# Shaping an antibody against MJ1618

On MJ1618, an uncharacterized protein from Methanocaldococcus jannaschii, our antibody Fv covers a patchwork of strands, loops and a short helix, where charged side chains mingle with tyrosines and histidines.

Target sequence: MITMKIIKTEYDKIKPYITKDGSIIRELLHPNIYKGVKQSLAEAIVPVGSKTLLHKHYTSEEIYYILEGRGLMTLDNEKFEVKKGDTIYIPPKTPHKIENIGNVPLKILCCSYPPYSHEDTEILE

Starting antibody: VH: QVQLVQSGAEVKKPGSSVKVSCKASGGDFDEATYSWVRQAPGQGLEYLGWIRLGRGLIKYNEKFKGRVTITADKSTSTAYMELSSLRSEDTAVYYCARREGEYPGDIDFGEYWGQGTMVTVSS VL: DVVMTQSPLSLPVTLGQPASISCRSSQSVQSYRGHSWLYWFQQRPGQSPRRLIYKASNRDSGVPDRFSGSGSGTDFTLKISRVEAEDVGVYYCMQFVNRRVTFGQGTKLEIK

Predicted starting complex, target first:
């Protein structure tokens, strides 16, 4: 009998780290740690007055889900505001960045398929 | 556990091509990154490029653009590097290296190197 | 491309004494996610290179604790607290940012 392996991570046990642009990242689930998973999920927190660097992924698509705050999203040549509850699809090879335009931290869930990878990511600015 | 065994030494004439193989045992061939590095006699390390087959990612050192081709064959667990239009300056030991997986945080996984393949280009 | 400059290029050391090797990059070696993708390799005479330090300061498995890496931004250091005879070889720093890889020139460590 084959028993299903349960993969669960706990937010408080995940060590956060700081990105090049000052955002706070938690890698909530990444398949290179938890084999069998095909996506990665991270939480990004963009501090008040901060923005991410413009970047792209060559193979990954991303979904951003806004947990808290207000942002100004740049996606290719388009800019638009985002708020709590909004979902943004980011195709592969699409330059993107997000700026915190609110007065609270901007909290985002970032889902990537295939999983987020350094080899796949290029900083554009 | 992961071992990388490279093909044997080669002696080549200028203008020809060489294709060095790197056979891996162990691990997940598709999820690893295979890199090619060369070292001319008495010189330092020089990067040629890398491939991650399962992701469809390849990146070459621009110095070698148009002369180097990096491929991989999952069915034989073998990575390849081909260098064309050989010159005497291409005389070097050619290494393959394999990095297991990738994680964006502060953890890293194993890295393994092949034994090297001497390629001698002489007229 | 990011240029990696090591200093010194030749490092004679008395057995049992400390050694220090500097690596400077022409640009930041921070990834988008923020870690320094700066690596140190050892190549003993007649052998393939071996990774010692990954992501600036983390020792690889099986590397003795007398080896340590430090630094950030553009300036990095490999230290050996007490040099042993087996440490003879050439040491390379390497960066891997924006999908590109470059090595430093190498530092040849010798016992005087």
């Amino acid at each position: 009998m084959i028993t299903m392996k349960i993969i669960k991570t706990e937010y408080d046990k995940i060590k956060p780290y700081i990105t090049k642009d000052g955002s706070i990242i938690r890698e909530l689930l990444h398949p290179n740690i938890y084999k069998g998973v095909k996506q990665s999920l991270a939480e990004a927190i963009v501090p008040v007055g901060s923005k991410t660097l413009l970047h792209k992924h060559y193979t990954s698509e991303e979904i951003y889900y806004i947990l808290e705050g207000r942002g100004l999203m740049t996606l290719d040549n388009e800019k638009f505001e985002v708020k709590k509850g909004d979902t943004i699809y980011i195709p592969p090879k699409t330059p993107h960045k997000i700026e915190n335009i609110g007065n609270v931290p901007l909290k985002i869930l970032c889902c990537s398929y295939p999983p987020y990878s350094h080899e796949d990511t290029e900083i554009l600015e | 556990q992961v071992q990388l065994v490279q093909s044997g030494a080669e002696v080549k004439k200028p203008g020809s091509s060489v294709k060095v193989s790197c056979k891996a045992s162990g691990g997940d061939f598709d999820e690893a990154t295979y890199s090619w590095v060369r070292q001319a006699p008495g010189q330092g390390l020089e990067y040629l490029g890398w491939i991650r087959l399962g992701r469809g990612l390849i990146k070459y050192n621009e110095k070698f653009k148009g002369r180097v081709t990096i491929t991989a064959d999952k069915s034989t667990s073998t990575a390849y590097m081909e260098l064309s239009s050989l010159r005497s300056e291409d005389t070097a030991v050619y290494y393959c290296a394999r990095r297991e997986g990738e994680y964006p945080g502060d953890i890293d996984f194993g890295e393994y190197w092949g034994q090297g393949t001497m390629v001698t280009v002489s007229s | 491309d990011v240029v990696m400059t090591q200093s010194p290029l030749s490092l004679p050391v008395t057995l049992g004494q400390p050694a220090s090797i500097s690596c400077r990059s022409s640009q930041s070696v921070q990834s988008y996610r923020g870690h320094s993708w700066l690596y140190w390799f050892q190549q003993r005479p007649g052998q393939s290179p071996r990774r010692l330090i990954y992501k600036a300061s983390n020792r690889d498995s099986g590397v003795p604790d007398r080896f340590s890496g430090s630094g950030s931004g553009t300036d990095f250091t490999l230290k050996i607290s007490r040099v042993e005879a087996e440490d003879v070889g050439v040491y390379y720093c390497m960066q891997f940012v924006n999908r590109r890889v470059t090595f430093g020139q190498g530092t040849k460590l010798e016992i005087k």

The structures and binding outcomes here are a prediction model's plausible guesses, and none has been measured. Numbering is sequential along each chain. Antibody residues are marked heavy or light, and unmarked residues belong to the target. Each round tests swaps on the incumbent, the best design so far.

## Round 1

Consider heavy Arg52→Asn, heavy Leu53→Arg, heavy Gly105→Asp and light Ser31→Asp. Of the old residues, only the arginine is firmly engaged, hydrogen-bonding to Ser117 and forming a salt bridge with Glu119. The set worsens predicted binding and is dropped.

Heavy Asp105 gains a hydrogen bond to Asn32, but heavy Asn52 only grazes Glu119, and heavy Glu102 lets go of Ser117. A looser hold around the helix may be responsible.

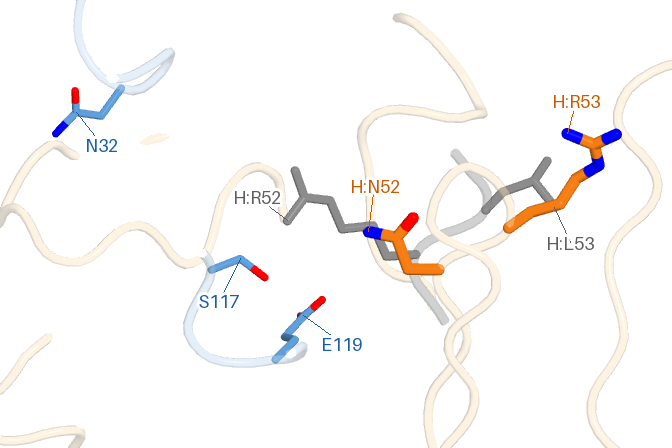
Heavy Arg52→Asn and Leu53→Arg with target Asn32, Ser117 and Glu119, showing old side chains in gray, new in orange and the target in blue. Dashes in these pictures mark polar contacts in a single prediction; some don't hold up in repeat predictions, and the text doesn't count them.

## Round 2

Heavy Arg52→Asn returns with heavy Gly101→Glu, heavy Ile107→Ser and light Ser36→Asp. The glycine skims Asn32, the isoleucine skims Ile33, and the old serine has no regular partner. After these swaps, predicted affinity is higher, and this design becomes the incumbent.

Heavy Asn52 hydrogen-bonds to Glu119, heavy Glu101 bonds to Ser117, and heavy Ser107 rests on Asn32. The glutamate may replace the arginine's bond to Ser117, though no swap earns individual credit.

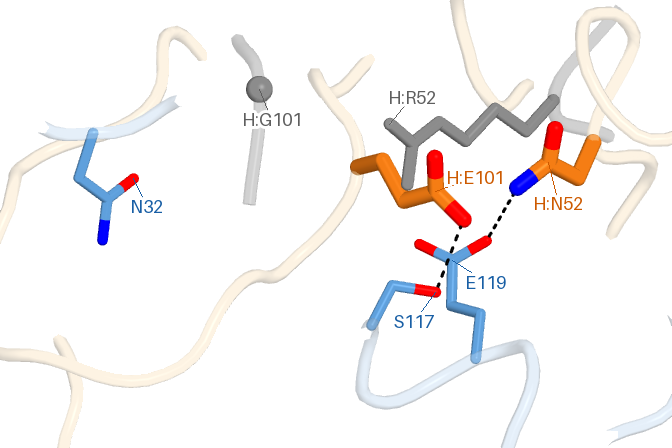
Heavy Arg52→Asn and Gly101→Glu with target Asn32, Ser117 and Glu119.

## Round 3

Light Phe96→His alters a CDR-L3 ring lying against His118 and Glu119. Computed scoring places it below the incumbent.

Histidine keeps the backbone hydrogen bond to His118 but no longer packs against it, suggesting that the larger, nonpolar ring covers the helix better.

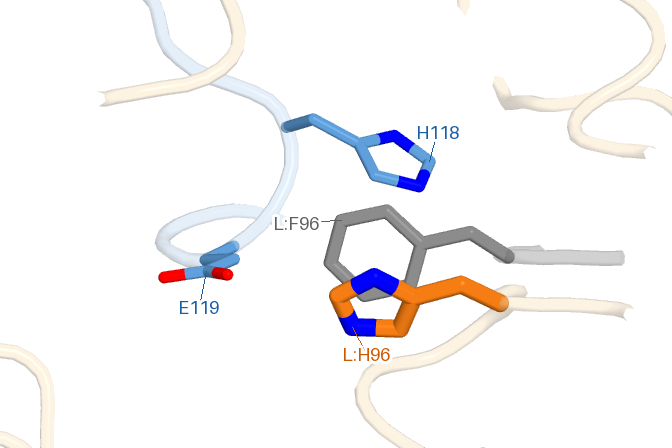
Light Phe96→His with target His118 and Glu119.

## Round 4

Heavy Glu102→Ser, light Gln30→Asn and light Arg99→Phe come together. The glutamate touches His118 and the glutamine Lys20, while the arginine bonds to Tyr58, Glu122 and the Glu119 backbone. When introduced, they have little predicted effect on binding, and the incumbent stays.

Phenylalanine lies across the arginine's former partners, and light Asn30 bonds to the Lys20 backbone. These contacts may offset the lost polar bonds.

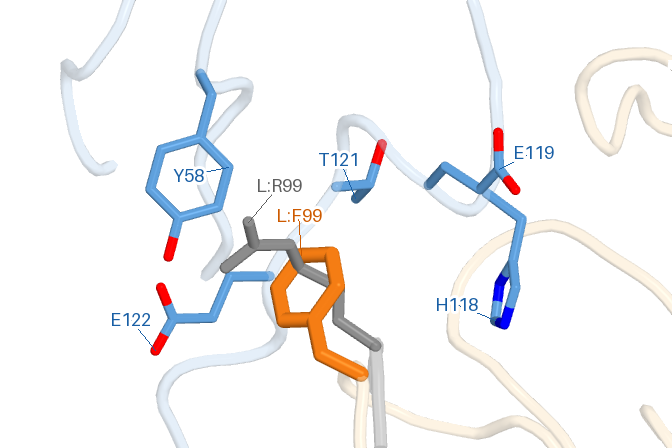
Light Arg99→Phe with target Tyr58, Glu119, Thr121 and Glu122.

## Round 5

Consider light Tyr32→Ile in CDR-L1, where tyrosine hydrogen-bonds to His55 and touches Leu53, Tyr116 and Ile123. The swap slightly improves predicted binding and is kept.

Isoleucine still nestles against Leu53, His55 and Ile123, so nonpolar packing seems to matter more here than the hydrogen bond.

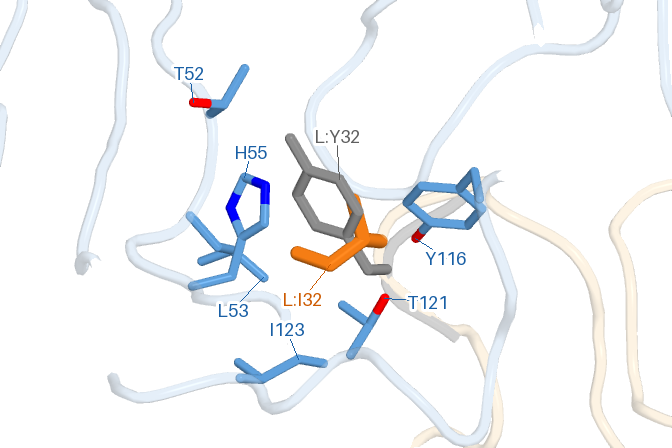
Light Tyr32→Ile with target Leu53, His55, Tyr116 and Ile123.

## Round 6

Light Gly34→Asn adds a side chain where glycine brushes Tyr17, Ile18 and Thr19. After the swap, modelled affinity is about the same, so glycine stays.

Asparagine also makes only glancing contacts, apparently finding no partner for its amide.

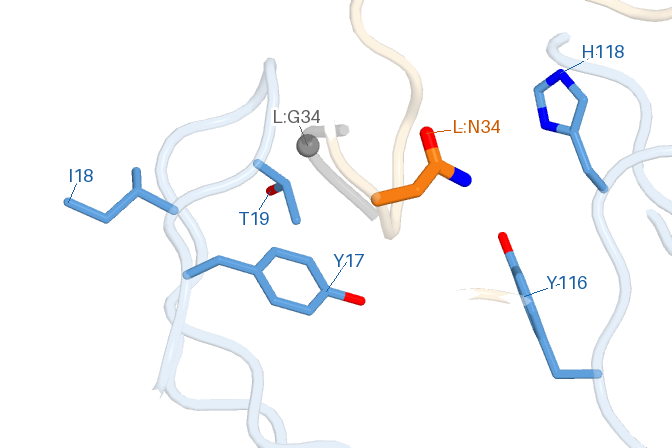
Light Gly34→Asn with target Tyr17, Thr19, Tyr116 and His118.

## Round 7

This round combines heavy Gly105→Asp, heavy Phe109→Tyr, light Ser31→Asp and light Trp37→Gln. Glycine and serine hardly reach the target, while phenylalanine meets Lys35 and tryptophan meets His118. Computed scoring places the set level with the incumbent, which stays.

Heavy Asp105 and heavy Tyr109 hydrogen-bond to Asn32, and both new light residues touch His118. Heavy Asn52 loses its bond to Glu119, however, so gains and losses may cancel.

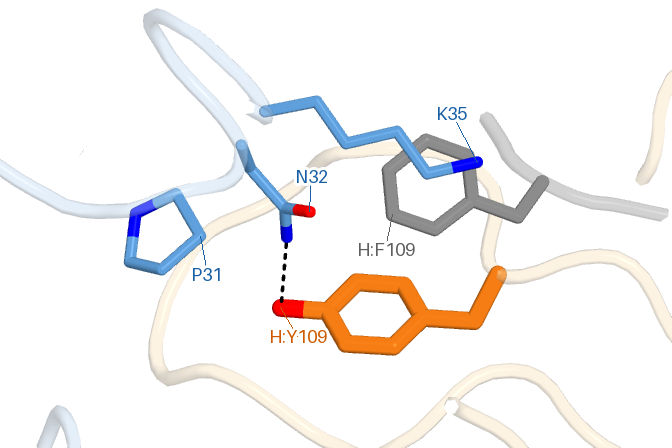
Heavy Phe109→Tyr with target Pro31, Asn32 and Lys35.

## Round 8

Heavy Gly105→Asp, heavy Phe109→Tyr and light Ser31→Asp replace the same residues again, this time leaving light Trp37 against His118. When introduced, they improve predicted binding and are carried forward.

The aspartates again meet Asn32 and His118, heavy Asp106 pairs with Lys15, and light Trp37 gains a hydrogen bond to His118. Only light position 37 differs from round 7, implying that losing the broad indole ring cancels this trio's benefit.

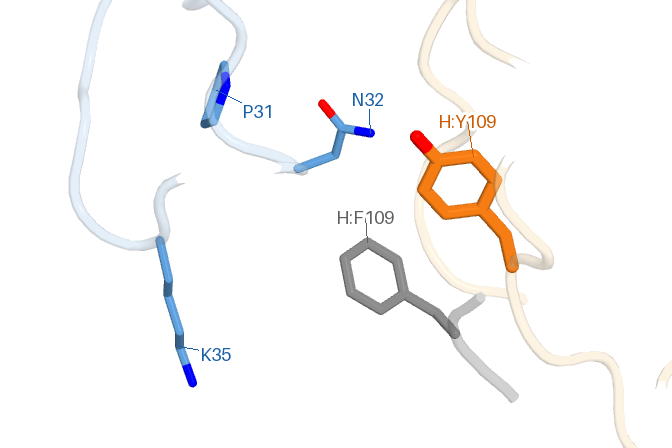
Heavy Phe109→Tyr with target Pro31, Asn32 and Lys35.

## Round 9

Consider heavy Asn52→Phe in CDR-H2, where asparagine hydrogen-bonds to Glu119. Predicted binding improves, giving a new incumbent.

The ring lies against Glu119, and heavy Leu57 joins it there. Glutamate has a hydrocarbon stem beneath its charge, and covering it may be worth more than the lost bond.

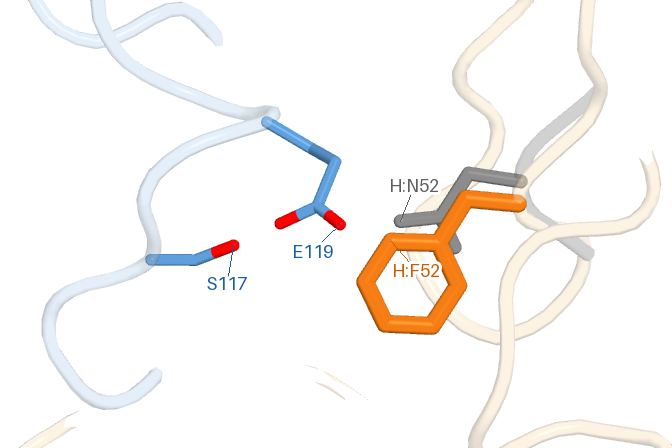
Heavy Asn52→Phe with target Ser117 and Glu119.

## Round 10

Light Arg99→His shortens the side chain spanning Tyr58, Glu119, Thr121 and Glu122. Afterward, predicted affinity is about the same, and arginine is retained.

Histidine keeps only the packing and hydrogen bond with Tyr58. As in round 4, the salt bridge to Glu122 looks dispensable.

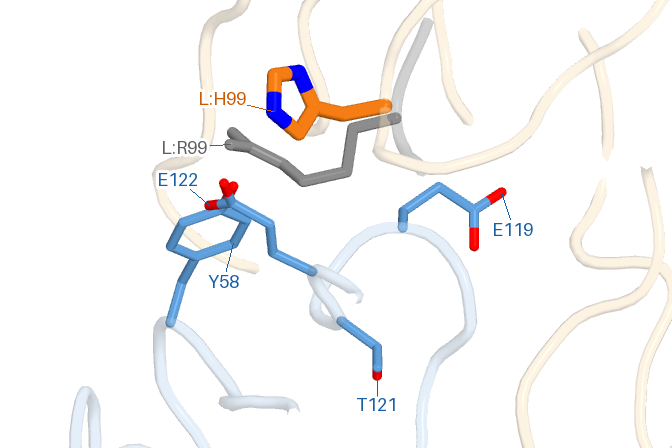
Light Arg99→His with target Tyr58, Glu119, Thr121 and Glu122.

## Round 11

The swaps are heavy Arg55→Ser, heavy Tyr109→Leu and light Arg33→Val. The heavy arginine pairs with Asp120, the light arginine pairs with Glu27 and Glu62, and the tyrosine grazes Asn32 and Ile33. Computed scoring places the set far below the incumbent.

The model cannot place this antibody reliably, so its contacts are unknown. Removing positive charges that face acidic residues is a plausible cause.

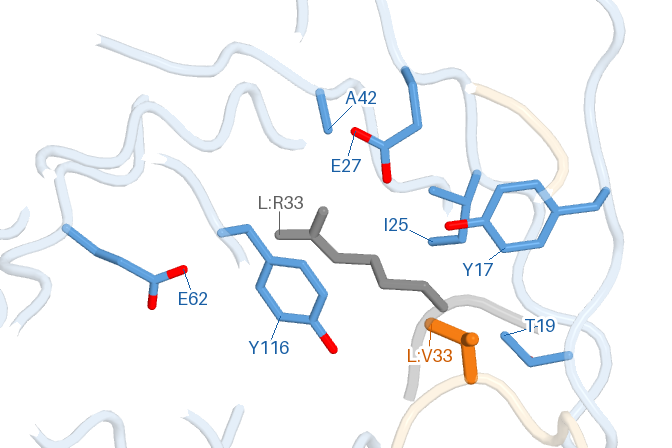
Light Arg33→Val with target Ile25, Glu27, Glu62 and Tyr116.

## Round 12

Light His35→Trp enlarges a CDR-L1 ring resting on Tyr17. When introduced, it severely impairs predicted binding and is discarded.

Tryptophan still meets Tyr17, so the local contact does not explain the drop. Heavy Thr33 and heavy Arg99 lose their bonds to Glu119, hinting that the extra bulk shifts the antibody.

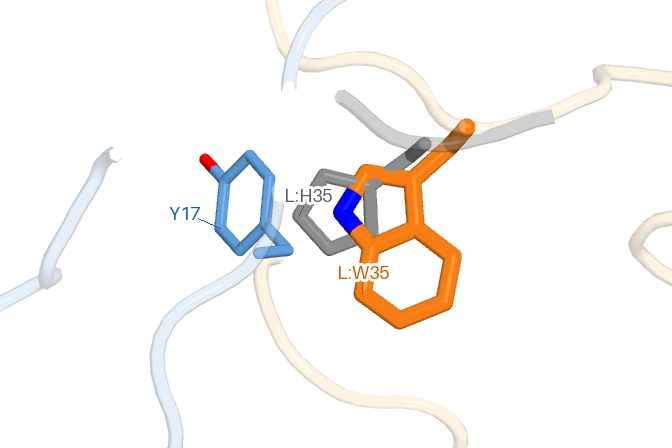
Light His35→Trp with target Tyr17.

## Round 13

Consider heavy Glu101→Pro, heavy Tyr109→Lys and light Arg99→Leu. The glutamate bonds to Asn32 and the His118 backbone, the tyrosine skims Asn32, and the arginine reaches from Tyr58 to Glu122. Predicted binding worsens, and the incumbent holds.

Lysine bonds to the Asn32 backbone and leucine still touches Tyr58 and Glu119, but proline scarcely engages. Its missing hydrogen bonds and rigid backbone may contribute.

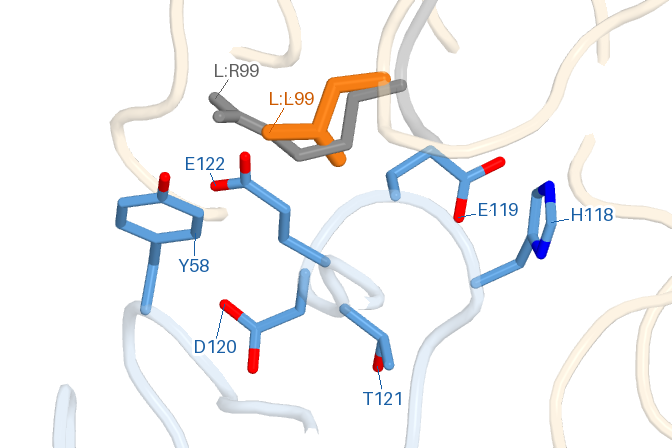
Light Arg99→Leu with target Tyr58, Glu119 and Glu122.

## Round 14

Heavy Leu57→Asn comes with heavy Tyr109→Met and light Asn98→Tyr. The leucine covers Thr59, Glu119 and Asp120, the old tyrosine brushes Asn32, and the old asparagine bonds to the Ile123 backbone. After these swaps, predicted affinity is far lower, and none is kept.

Heavy Asn57 bonds to Asp120 without the leucine's packing, light Tyr98 touches Ile123 without the backbone bond, and methionine finds no lasting partner. Either the lost packing or the lost bond could matter.

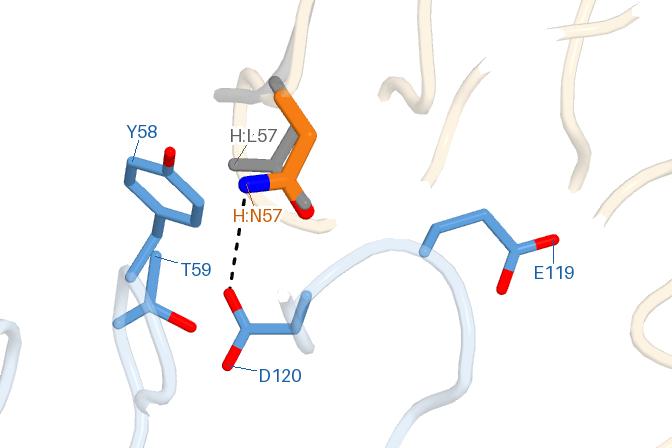
Heavy Leu57→Asn with target Thr59, Glu119 and Asp120.

## Round 15

Light Trp37→Tyr changes the ring beside His118. Computed scoring places it below the incumbent.

Tyrosine still meets His118, but the bonds from heavy Thr33 and heavy Arg99 to Glu119 disappear. Together with the glutamine result, this suggests that tryptophan's shape helps seat the helix.

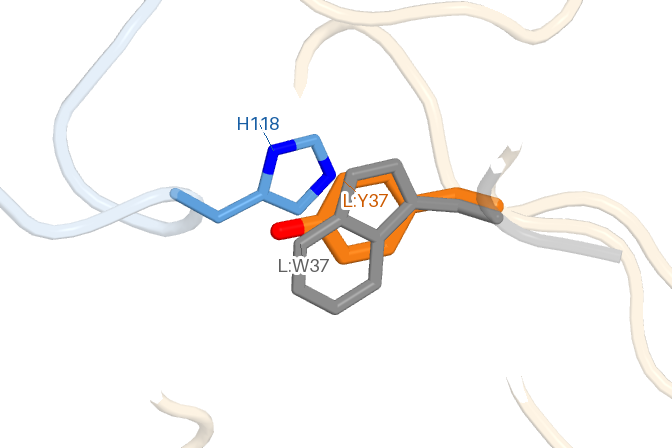
Light Trp37→Tyr with target His118.

## Round 16

This round tries heavy Phe52→His, light Gln30→His, light Ile32→Tyr and light Asn98→Val. Phenylalanine covers Glu119, isoleucine sits by His55, glutamine bonds to the backbone of Ile18 and Lys20, and asparagine to that of Ile123. When introduced, the swaps greatly impair predicted binding and are dropped.

Heavy His52 disengages, light His30 loses the Ile18 bond, and light Val98 loses the Ile123 bond. New backbone bonds, from light Tyr32 to Lys20 and light Val98 to His118, apparently cannot compensate.

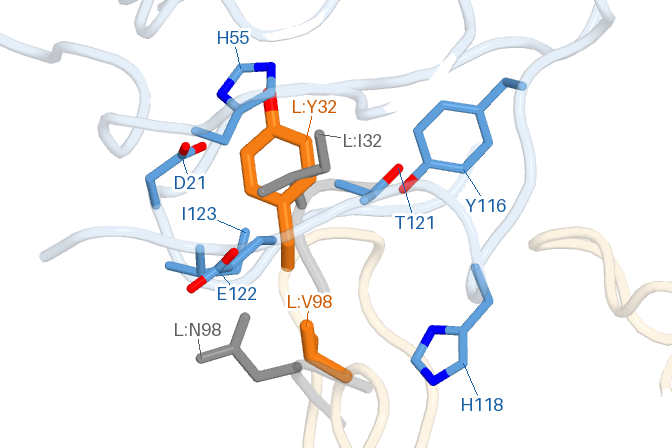
Light Ile32→Tyr and Asn98→Val with target His55, His118, Glu122 and Ile123.

## Round 17

Consider light Ser28→Asp, light Arg33→Met and light Trp37→His. Serine grazes Lys20, arginine pairs with Glu27 and Glu62, and tryptophan flanks His118. Predicted binding worsens sharply, and the incumbent stays.

Aspartate gains a salt bridge to Lys20, and histidine still touches His118. Methionine rests on Tyr17 and Tyr116 but cannot balance the glutamates, a likely cost that echoes round 11.

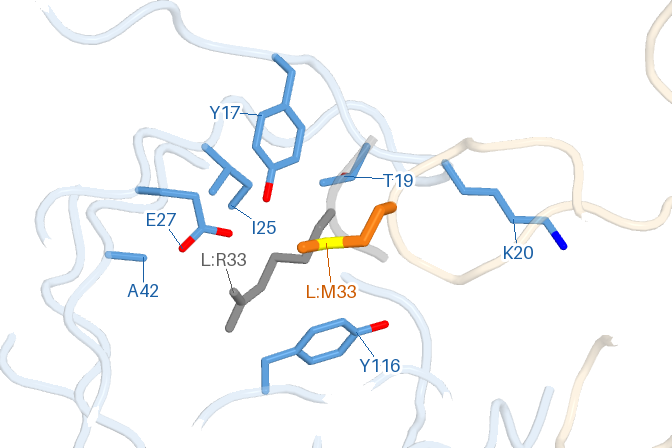
Light Arg33→Met with target Tyr17, Ile25, Glu27 and Tyr116.

## What MJ1618 wants from a binder

The best design comes from round 9 and is predicted to bind far better than the start, with a confidently modelled interface. It carries heavy Phe52, Glu101, Asp105, Ser107 and Tyr109, plus light Asp31, Ile32 and Asp36.

Final antibody: VH: QVQLVQSGAEVKKPGSSVKVSCKASGGDFDEATYSWVRQAPGQGLEYLGWIFLGRGLIKYNEKFKGRVTITADKSTSTAYMELSSLRSEDTAVYYCARREEEYPDDSDYGEYWGQGTMVTVSS VL: DVVMTQSPLSLPVTLGQPASISCRSSQSVQDIRGHDWLYWFQQRPGQSPRRLIYKASNRDSGVPDRFSGSGSGTDFTLKISRVEAEDVGVYYCMQFVNRRVTFGQGTKLEIK

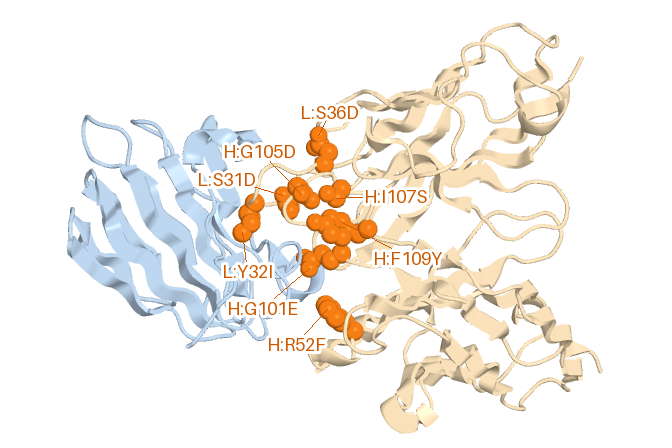
The final complex, with the target in pale blue, the antibody in pale orange and side chains that differ from the start as orange spheres.

The predictions favor enclosing the short helix in aromatic rings: light Trp37 and light Phe96 against His118, and heavy Trp50 and heavy Phe52 against Glu119. Heavy Leu57 adds nonpolar cover, while heavy Thr33 and heavy Arg99 give Glu119 polar partners.

Around this core, they favor a compact hydrophobic residue at light 32, if only slightly. They also appear to favor arginines at heavy 55 and light 33 facing acidic patches, and amides at light 30 and light 98 bonding to target backbone, though that evidence comes from combined swaps. Light positions 34 and 99 tolerate some change.

The swaps to avoid, on these predictions, are those that enlarge light His35, shrink the rings around the helix or strip charge opposite Glu27, Glu62 and Asp120. An added hydrogen bond or salt bridge is no guarantee of better predicted binding when established contacts are lost alongside it.